# Edits to a helical minibinder against rabbit alpha-2-HS-glycoprotein

Target, a fetuin-A-type cystatin domain of rabbit alpha-2-HS-glycoprotein: YREHNCDDPEAEQVALLAVDHINNHLQQGYKHILNRIDKVKVWPRRPTGEVYELEIDTLETTCHALDPTPLANCSVRQVTQHAVEGDCDFHVLKQDGQFTVLSAKCD

Starting binder: NNLTPAERKQEIRRLDIIIRGLKREVKASRRAKAAGEISPELADRIIHTLKEIRYVFIIEQRALQ

Modelled complex:
């Protein structure tokens, strides 16, 4: 693999896709926003494409998991509410200019 | 906020060290849980507490940026 620049716009695009994936699969708790990208590794895939391995941090928002409110209208949860940061790992396939989440795990 | 720009950068760097360190502690607790070195119940309590603490420092750092 090679390390990718976490500040690259593509890394941010992939990270936002990953966060959207988490939020669309939540059954309980609070929706997440992206805080920072800690690491991006890019693995070659045969016969074509690349797999992005992302390690990201998220923060909980005031919007519950099934809340239809757009994420832009959700605030970061207050510290006094005992909110926890999300620590998430993703594998995202890049193939033919398209990104597909292969796996997602937040702890 | 009475910090100079230089003091603000210094504080952001200090907080970044703490935030990264707490992530290492969370990962260490996950490994100890997986290895059976601590009970899953104790591990989950430690991890949750560390993540609450880490959240506090992240919010503090974001306020400086």
């Amino acid at each position: 693999y090679r390390e990718h620049n976490c500040d690259d716009p593509e890394a941010e695009q992939v990270a936002l896709l990953a966060v959207d994936h988490i939020n669309n699969h939540l059954q309980q708790g609070y929706k997440h926003i992206l805080n920072r990208i800690d690491k991006v590794k890019v693995w070659p895939r045969r016969p074509t494409g690349e797999v992005y391995e992302l390690e990201i941090d998220t923060l909980e928002t005031t919007c519950h998991a099934l809340d239809p409110t757009p994420l832009a209208n959700c605030s970061v949860r207050q510290v006094t509410q005992h909110a926890v940061e999300g620590d998430c790992d993703f594998h995202v396939l890049k193939q033919d200019g398209q990104f597909t989440v292969l796996s997602a795990k937040c702890d | 906020n009475n910090l100079t720009p230089a003091e603000r950068k210094q504080e952001i760097r200090r907080l970044d060290i703490i935030i990264r360190g707490l992530k290492r502690e969370v990962k260490a607790s996950r490994r100890a849980k997986a290895a059976g070195e601590i009970s899953p119940e104790l591990a989950d309590r430690i991890i949750h507490t560390l993540k609450e603490i880490r959240y506090v420092f992240i919010i503090e750092q974001r306020a400086l940026q």

The site spans several target strands and nearby loops. Binder helix 1 faces an acidic patch, formed by target Asp38, Glu55, Asp57, Asp87 and Asp107, with Arg36 beside it. Helix 2 covers a more hydrophobic surface around target Leu59, Val79 and Val84, and also reaches His82 and Glu85. All structures and binding outcomes here are predicted rather than measured.

## Ile17Ala, His48Glu and Val56Lys

In the starting binder, His48 rests on target Val84 and Val56 on target Val79, while Ile17 makes no steady contact. With the starting design as the baseline, these edits lower predicted affinity. The mutant cannot be placed confidently on the target. Putting charges against valines may be costly, but no edit is tested alone.

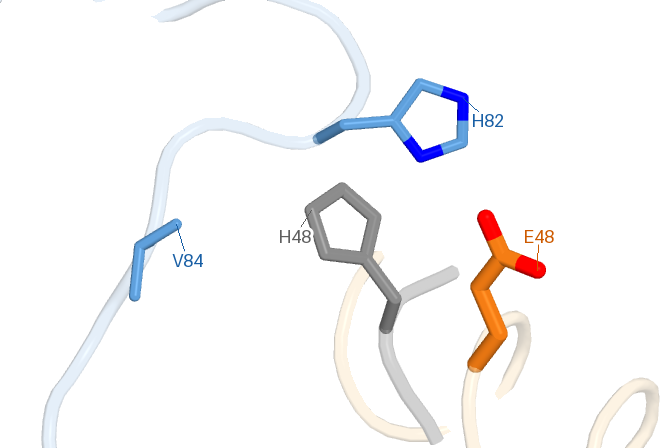
His48Glu near target His82 and Val84, with the old side chain gray, the new one orange and target residues blue. Each close-up shows one of several predicted models, with close polar atoms joined by dashes; only those that persist from model to model count as bonds in the text.

## Arg45Ile and Glu52Lys

Binder Glu52 lies against target His82 and hydrogen-bonds to it, whereas Arg45 has no regular partner. Together, the edits lower this binder's expected affinity. No reliable pose emerges. The charge reversal at position 52 is the likelier cause, although a contribution from position 45 cannot be excluded.

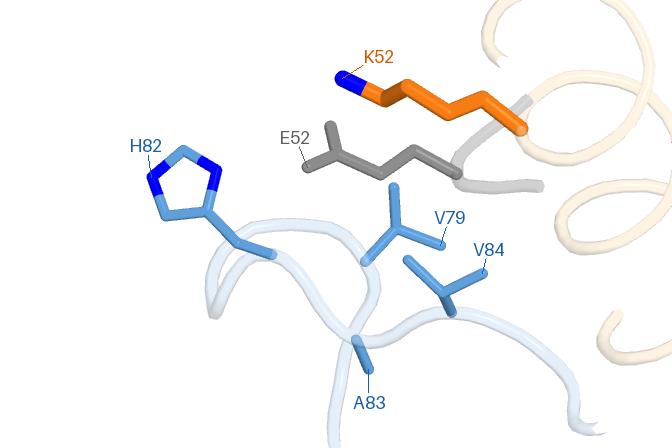
Glu52Lys with target Val79, His82, Ala83 and Val84.

## Arg62Leu

Binder Arg62 hydrogen-bonds to target Asn35 and leans on target Leu59. In the Arg62Leu mutant, predicted recognition of the target is poorer, and the binding arrangement is uncertain. Leucine is nonpolar and shorter, which suggests that this position depends on arginine's reach or its polar tip.

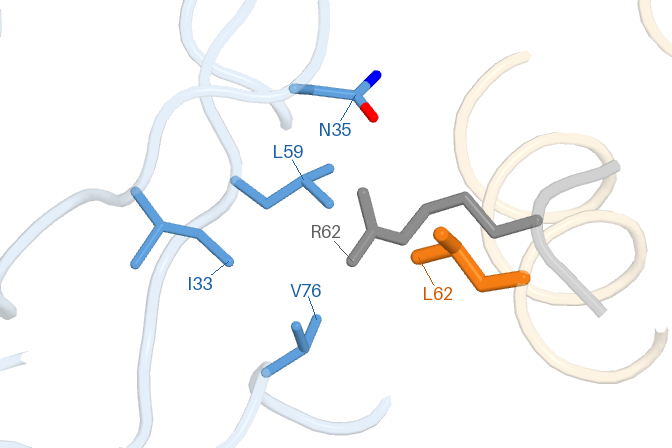
Arg62Leu with target Ile33, Asn35, Leu59 and Val76.

## Lys23Asn

Binder Lys23, on helix 1, forms salt bridges with target Asp38, Glu55, Asp57 and Asp87. Relative to the running best, Lys23Asn sharply lowers predicted affinity, and no dependable complex results. A short, neutral amide probably can neither reach into this cluster of carboxylates nor offset its charge.

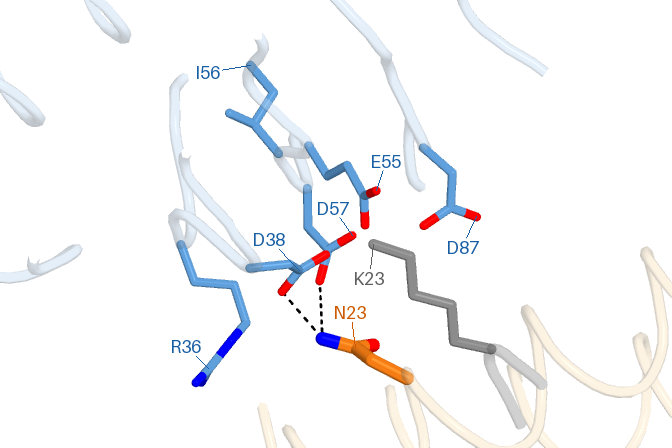
Lys23Asn with target Asp38, Glu55, Asp57 and Asp87.

## Lys51Arg and Ile59Tyr

Binder Lys51 lies across target Val84 and Glu85 and hydrogen-bonds to the backbone of Glu85 and Asp107. Binder Ile59 touches target Val79. The effect of the pair is lower computed affinity.

Arg51 keeps the backbone bonds and forms a salt bridge with target Glu85 but gives up lysine's packing, while Tyr59 touches target Gln78 and Val79. Helix 1 gains contacts, yet binder Arg54 loses its hold on Glu85 and Glu52 its packing against His82. Competition between the arginines for Glu85 is one possible cause, and tyrosine's bulk is another.

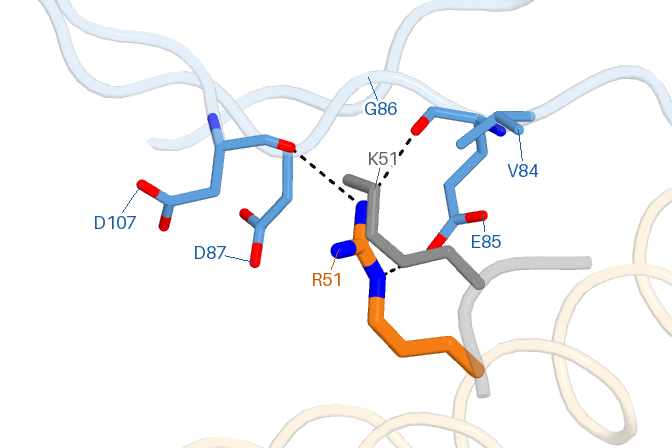
Lys51Arg with target Val84, Glu85, Asp87 and Asp107.

## Val56Tyr

Binder Val56, on helix 2, meets the target loop residue Val79. In the Val56Tyr mutant, predicted recognition is better, and it becomes the running best. Tyr56 still contacts Val79, and neighboring binder Tyr55 now also presses against target Arg77. The ring may help by changing how the helix sits against the loop, since it finds no new partner itself.

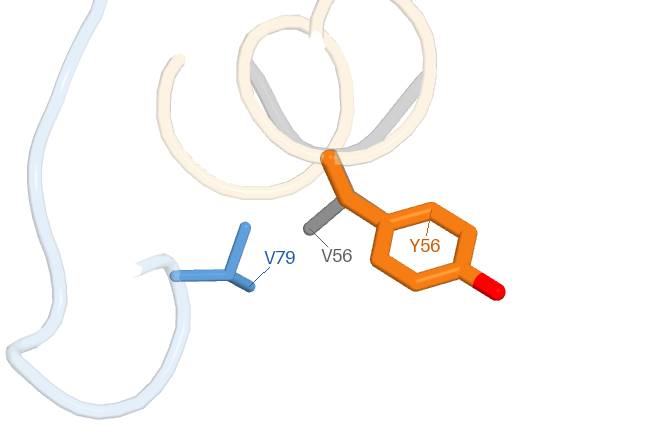
Val56Tyr beside target Val79.

## Ile59Met

Binder Ile59 also sits against target Val79. With the running best as the baseline, Ile59Met lowers modelled affinity. Methionine reaches target Val76 as well as Val79, and binder Lys23 packs more closely into the acidic patch, but binder Glu52 loses its hydrogen bond to His82. That loss, or the cost of ordering a flexible side chain, may outweigh the added contact.

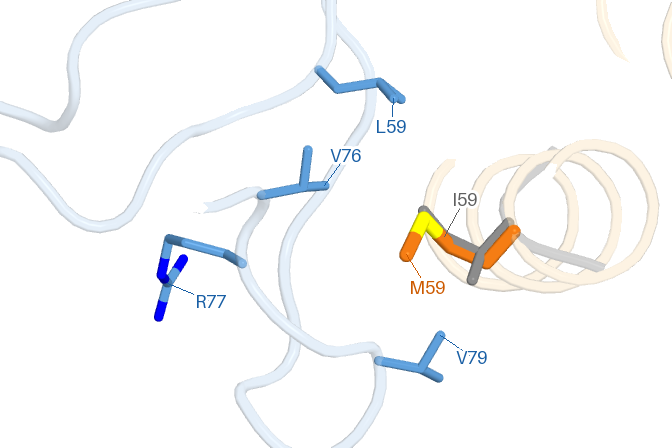
Ile59Met with target Leu59, Val76, Arg77 and Val79.

## Ala43Gly, Tyr55Ala and Ile59Leu

Binder Tyr55 nestles among target Leu59, Arg77, Val79, Ala83, Val84 and Glu85, hydrogen-bonding to the backbone of Glu60 and Arg77. Binder Ile59 touches target Val79, and Ala43 has no stable contact. These edits leave the binder with lower predicted affinity.

Ala55 retains only target Val84 and Glu85, and the binder's new leucine shifts to target Gln78. Lost packing at either position could be responsible, and the effects cannot be separated here.

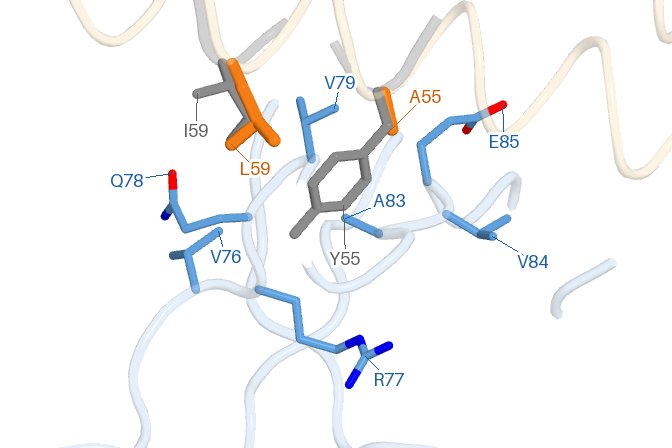
Tyr55Ala and Ile59Leu with target Arg77, Gln78, Val79, Val84 and Glu85.

## Glu52Arg

This edit reverses the charge of binder Glu52, the hydrogen-bond partner of target His82. Predicted recognition is far poorer in the mutant. Arg52 still touches and bonds to His82, and binder Arg20 gains a salt bridge to target Asp38. However, binder Lys51 loses the salt bridge it makes to Glu85 in the running best, and Tyr55 its packing against Arg77. These shifts hardly explain so large a drop, though a carboxylate may simply suit the histidine better.

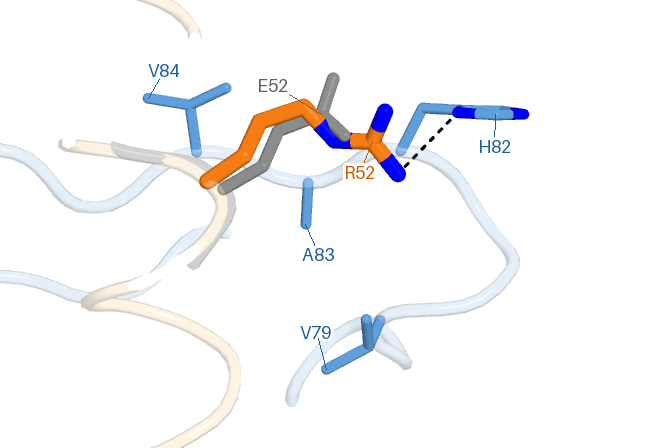
Glu52Arg with target Val79, His82, Ala83 and Val84.

## Arg30His, Lys51His and Glu52Leu

Binder Arg30 pairs with target Asp87 and touches Asp107. Binder Lys51 engages target Val84, Glu85 and Asp107, and binder Glu52 bonds to His82. Against the running best, the edits greatly lower expected affinity, leaving no trustworthy pose. The combined loss of positive charge and the His82 hydrogen bond is a plausible reason.

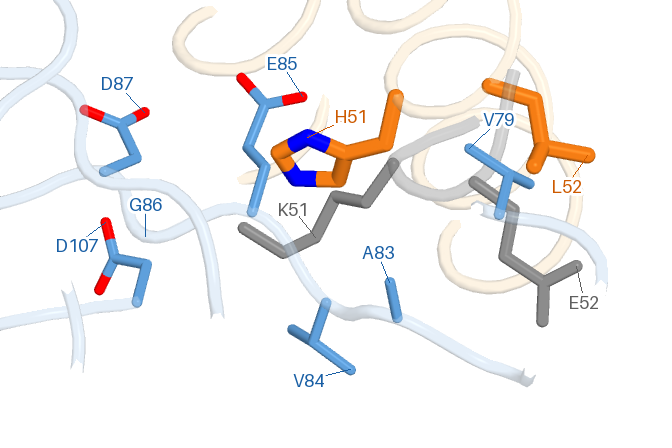
Lys51His and Glu52Leu with target Val79, Val84, Glu85 and Asp107.

## Arg20Asp, Val26Lys and Tyr55Ala

On binder helix 1, Arg20 only grazes target Arg36, and Val26 has no lasting contact. Binder Tyr55 spreads between target Leu59 and the stretch from Arg77 to Glu85. This combination raises the binder's predicted affinity, and all three edits are carried forward.

Asp20 forms a salt bridge with target Arg36, and Lys26 with target Glu85, Asp87 and Asp107. Ala55 again keeps only Val84 and Glu85. Binder Lys51 trades its backbone bond with Glu85 for a salt bridge to Asp107, and Lys23 releases target Asp57. Because Tyr55Ala also appears in a poorer mutant, better charge matching on helix 1 is the likely benefit, although no edit is isolated.

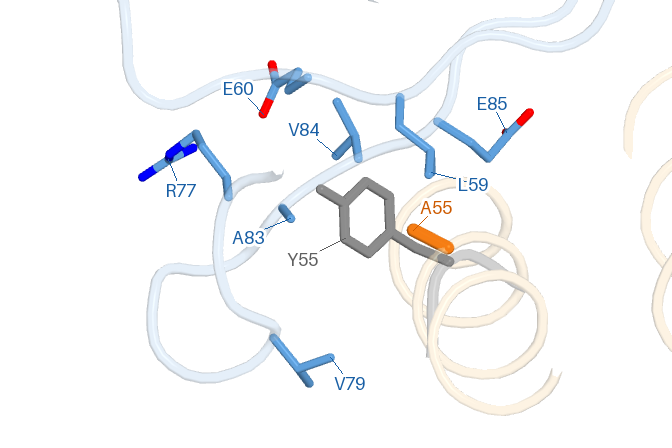
Tyr55Ala with target Leu59, Arg77, Val79, Val84 and Glu85.

## Ile17Asn, Ala43Gly and Gln61Ser

Binder Ile17, on helix 1, and Ala43 and Gln61, on helix 2, make no sustained target contact. Modelled recognition is about the same in this mutant, and the running best stands. The new residues also stay off the target. Binder Asp16 loses its salt bridge to target Arg36, and contacts around target Asp107 rearrange, apparently with little net effect.

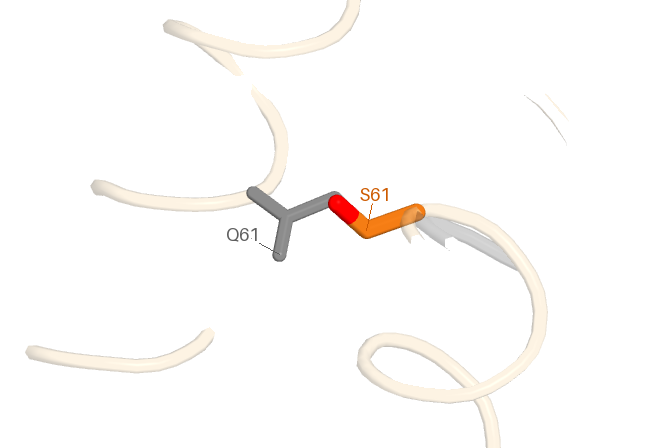
Gln61Ser, with no target residue close enough to draw.

## Lys9Arg and Ala43Gly

Binder Lys9, early in helix 1, lacks a steady target partner, as does Ala43. Compared with the running best, the edits keep predicted affinity near baseline and are not retained. Neither replacement engages the target, which probably explains the tolerance. Binder Lys51 exchanges its salt bridge to target Asp107 for a backbone bond with Glu85.

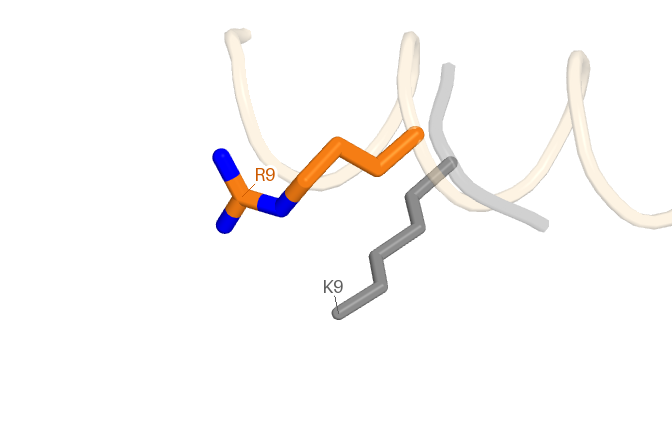
Lys9Arg, with no target residue near enough to show.

## Tyr56Ala and Phe57Tyr

Binder Tyr56 rests on target Val79, while Phe57 has no consistent contact. The edits slightly raise this binder's computed affinity, and both enter the running best. Ala56 still touches Val79, and Tyr57 stays off the target. The contacts do not explain the small gain, but a ring at position 56 appears dispensable in this background.

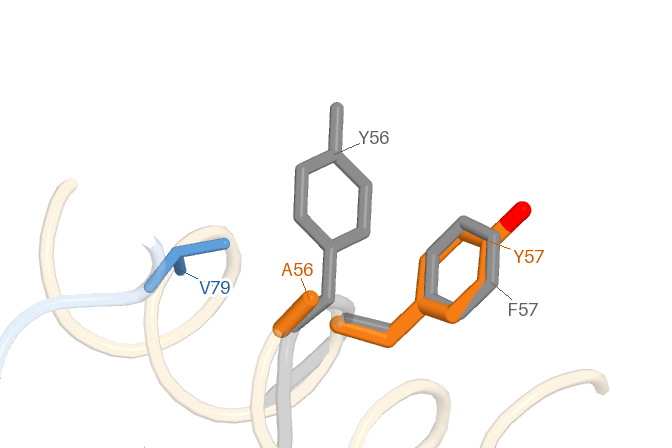
Tyr56Ala and Phe57Tyr with target Val79.

## Glu37Leu and Gln61Ser

Glu37 lies in the binder's connecting loop and Gln61 late in helix 2, neither in steady contact with the target. In this mutant, predicted recognition is essentially unchanged, so the edits are not kept. The replacements gain no partners, consistent with both positions lying outside the interface.

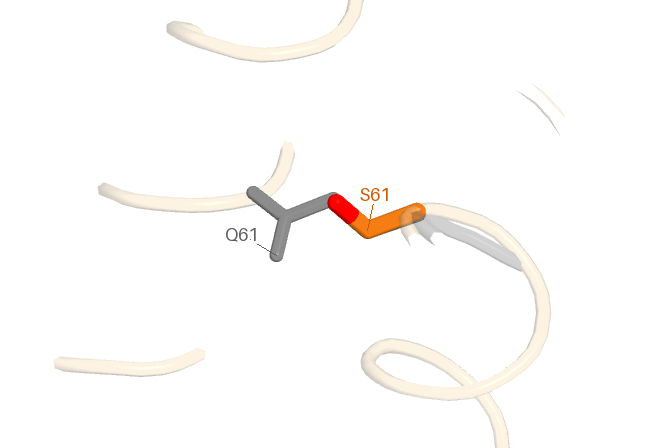
Gln61Ser, without any target residue in drawing range.

## Ile17Asn

This edit makes binder Ile17, which has no regular target partner, polar. With the running best as the baseline, expected affinity stays level, and isoleucine remains. Asn17 makes no steady contact either. Binder Lys26 loses its salt bridge to target Asp87 but settles against Asp107, seemingly an even exchange.

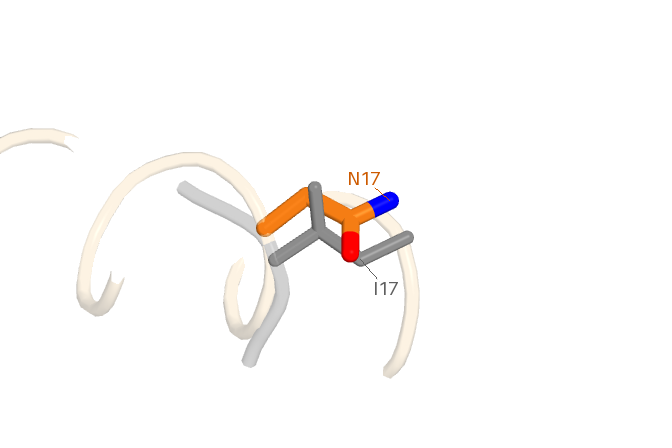
Ile17Asn, with no target residue close enough to appear.

## Asp16Glu, Lys51Ser and Ile59Tyr

Binder Asp16 pairs with target Arg36. Binder Lys51 lies over target Val84 and Glu85 and bonds to Asp107, and binder Ile59 now touches target Val76. Together, the edits cut predicted affinity steeply.

Glu16 and Tyr59 keep their predecessors' partners. Ser51 touches Val84 and makes a main-chain hydrogen bond with Glu85 but no longer reaches Asp107. Binder Lys26 also loses its bridge to Asp87, and Glu52 its bond to His82. Removal of the long, charged lysine is a likely contributor, though it is not tested alone.

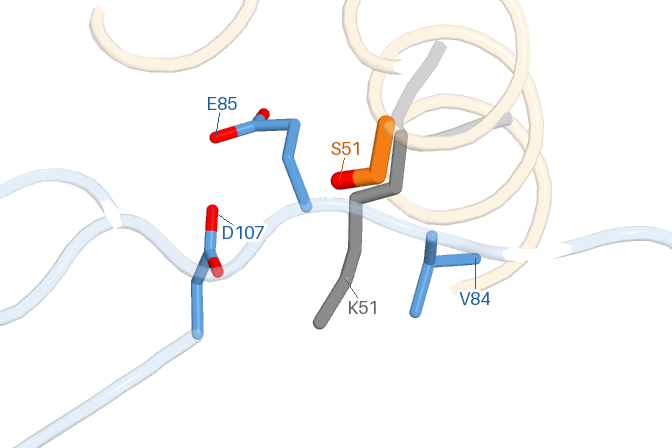
Lys51Ser with target Val84, Glu85 and Asp107.

## Ile19Tyr, Arg30Tyr and Glu52Tyr

Binder Ile19 just brushes target Arg36, Arg30 forms a salt bridge with target Asp107, and Glu52 bonds to target His82. In this mutant, predicted recognition is far poorer.

Each tyrosine finds target partners: Tyr19 meets Arg36 and Asp57, Tyr30 rests on Asp107, and Tyr52 hydrogen-bonds to His82 and the Val79 backbone. However, the salt bridge at position 30 disappears, binder Arg54 switches from target Asp57 to Asp87, and binder Ala56 and Ile59 leave their valine partners. The rings may displace helix 2 while also removing useful charges.

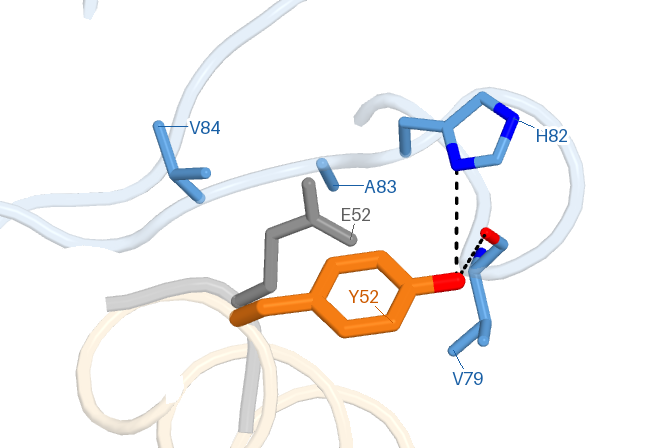
Glu52Tyr with target Val79, His82, Ala83 and Val84.

## The final design and what the predictions favor

The best design overall carries Arg20Asp, Val26Lys, Tyr55Ala, Val56Ala and Phe57Tyr relative to the start. Its predicted binding is far better than the starting binder's, and its interface is modelled with moderate confidence.

Final binder: NNLTPAERKQEIRRLDIIIDGLKREKKASRRAKAAGEISPELADRIIHTLKEIRAAYIIEQRALQ

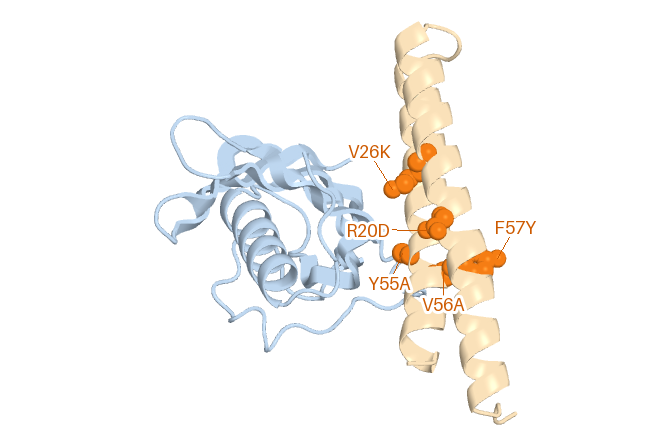
The final complex, with the target pale blue, the binder pale orange and side chains that differ from the start as orange spheres.

On binder helix 1, the predictions favor matched charges. Long, basic Lys23, Lys26 and Arg30 face the target's acidic patch, with the clearest evidence for Lys23, while Asp16 and Asp20 pair with target Arg36.

On helix 2, they favor lysine at 51 across target Val84, Glu85 and Asp107, glutamate at 52 beside target His82, and arginine at 62 reaching target Asn35. Isoleucine is preferred to methionine at binder position 59, and alanine suffices at 55 and 56 in the final context. Binder Arg54 bridges target Asp57 and Glu85, and binder Ile58 covers target Leu59, but neither is varied.

The predictions disfavor neutralizing the basic residues that face the acidic patch, placing a positive charge at 52, and trading charged contacts for bulky rings, even when new contacts appear. Edits confined to binder positions 9, 17, 37, 43 and 61 make little predicted difference.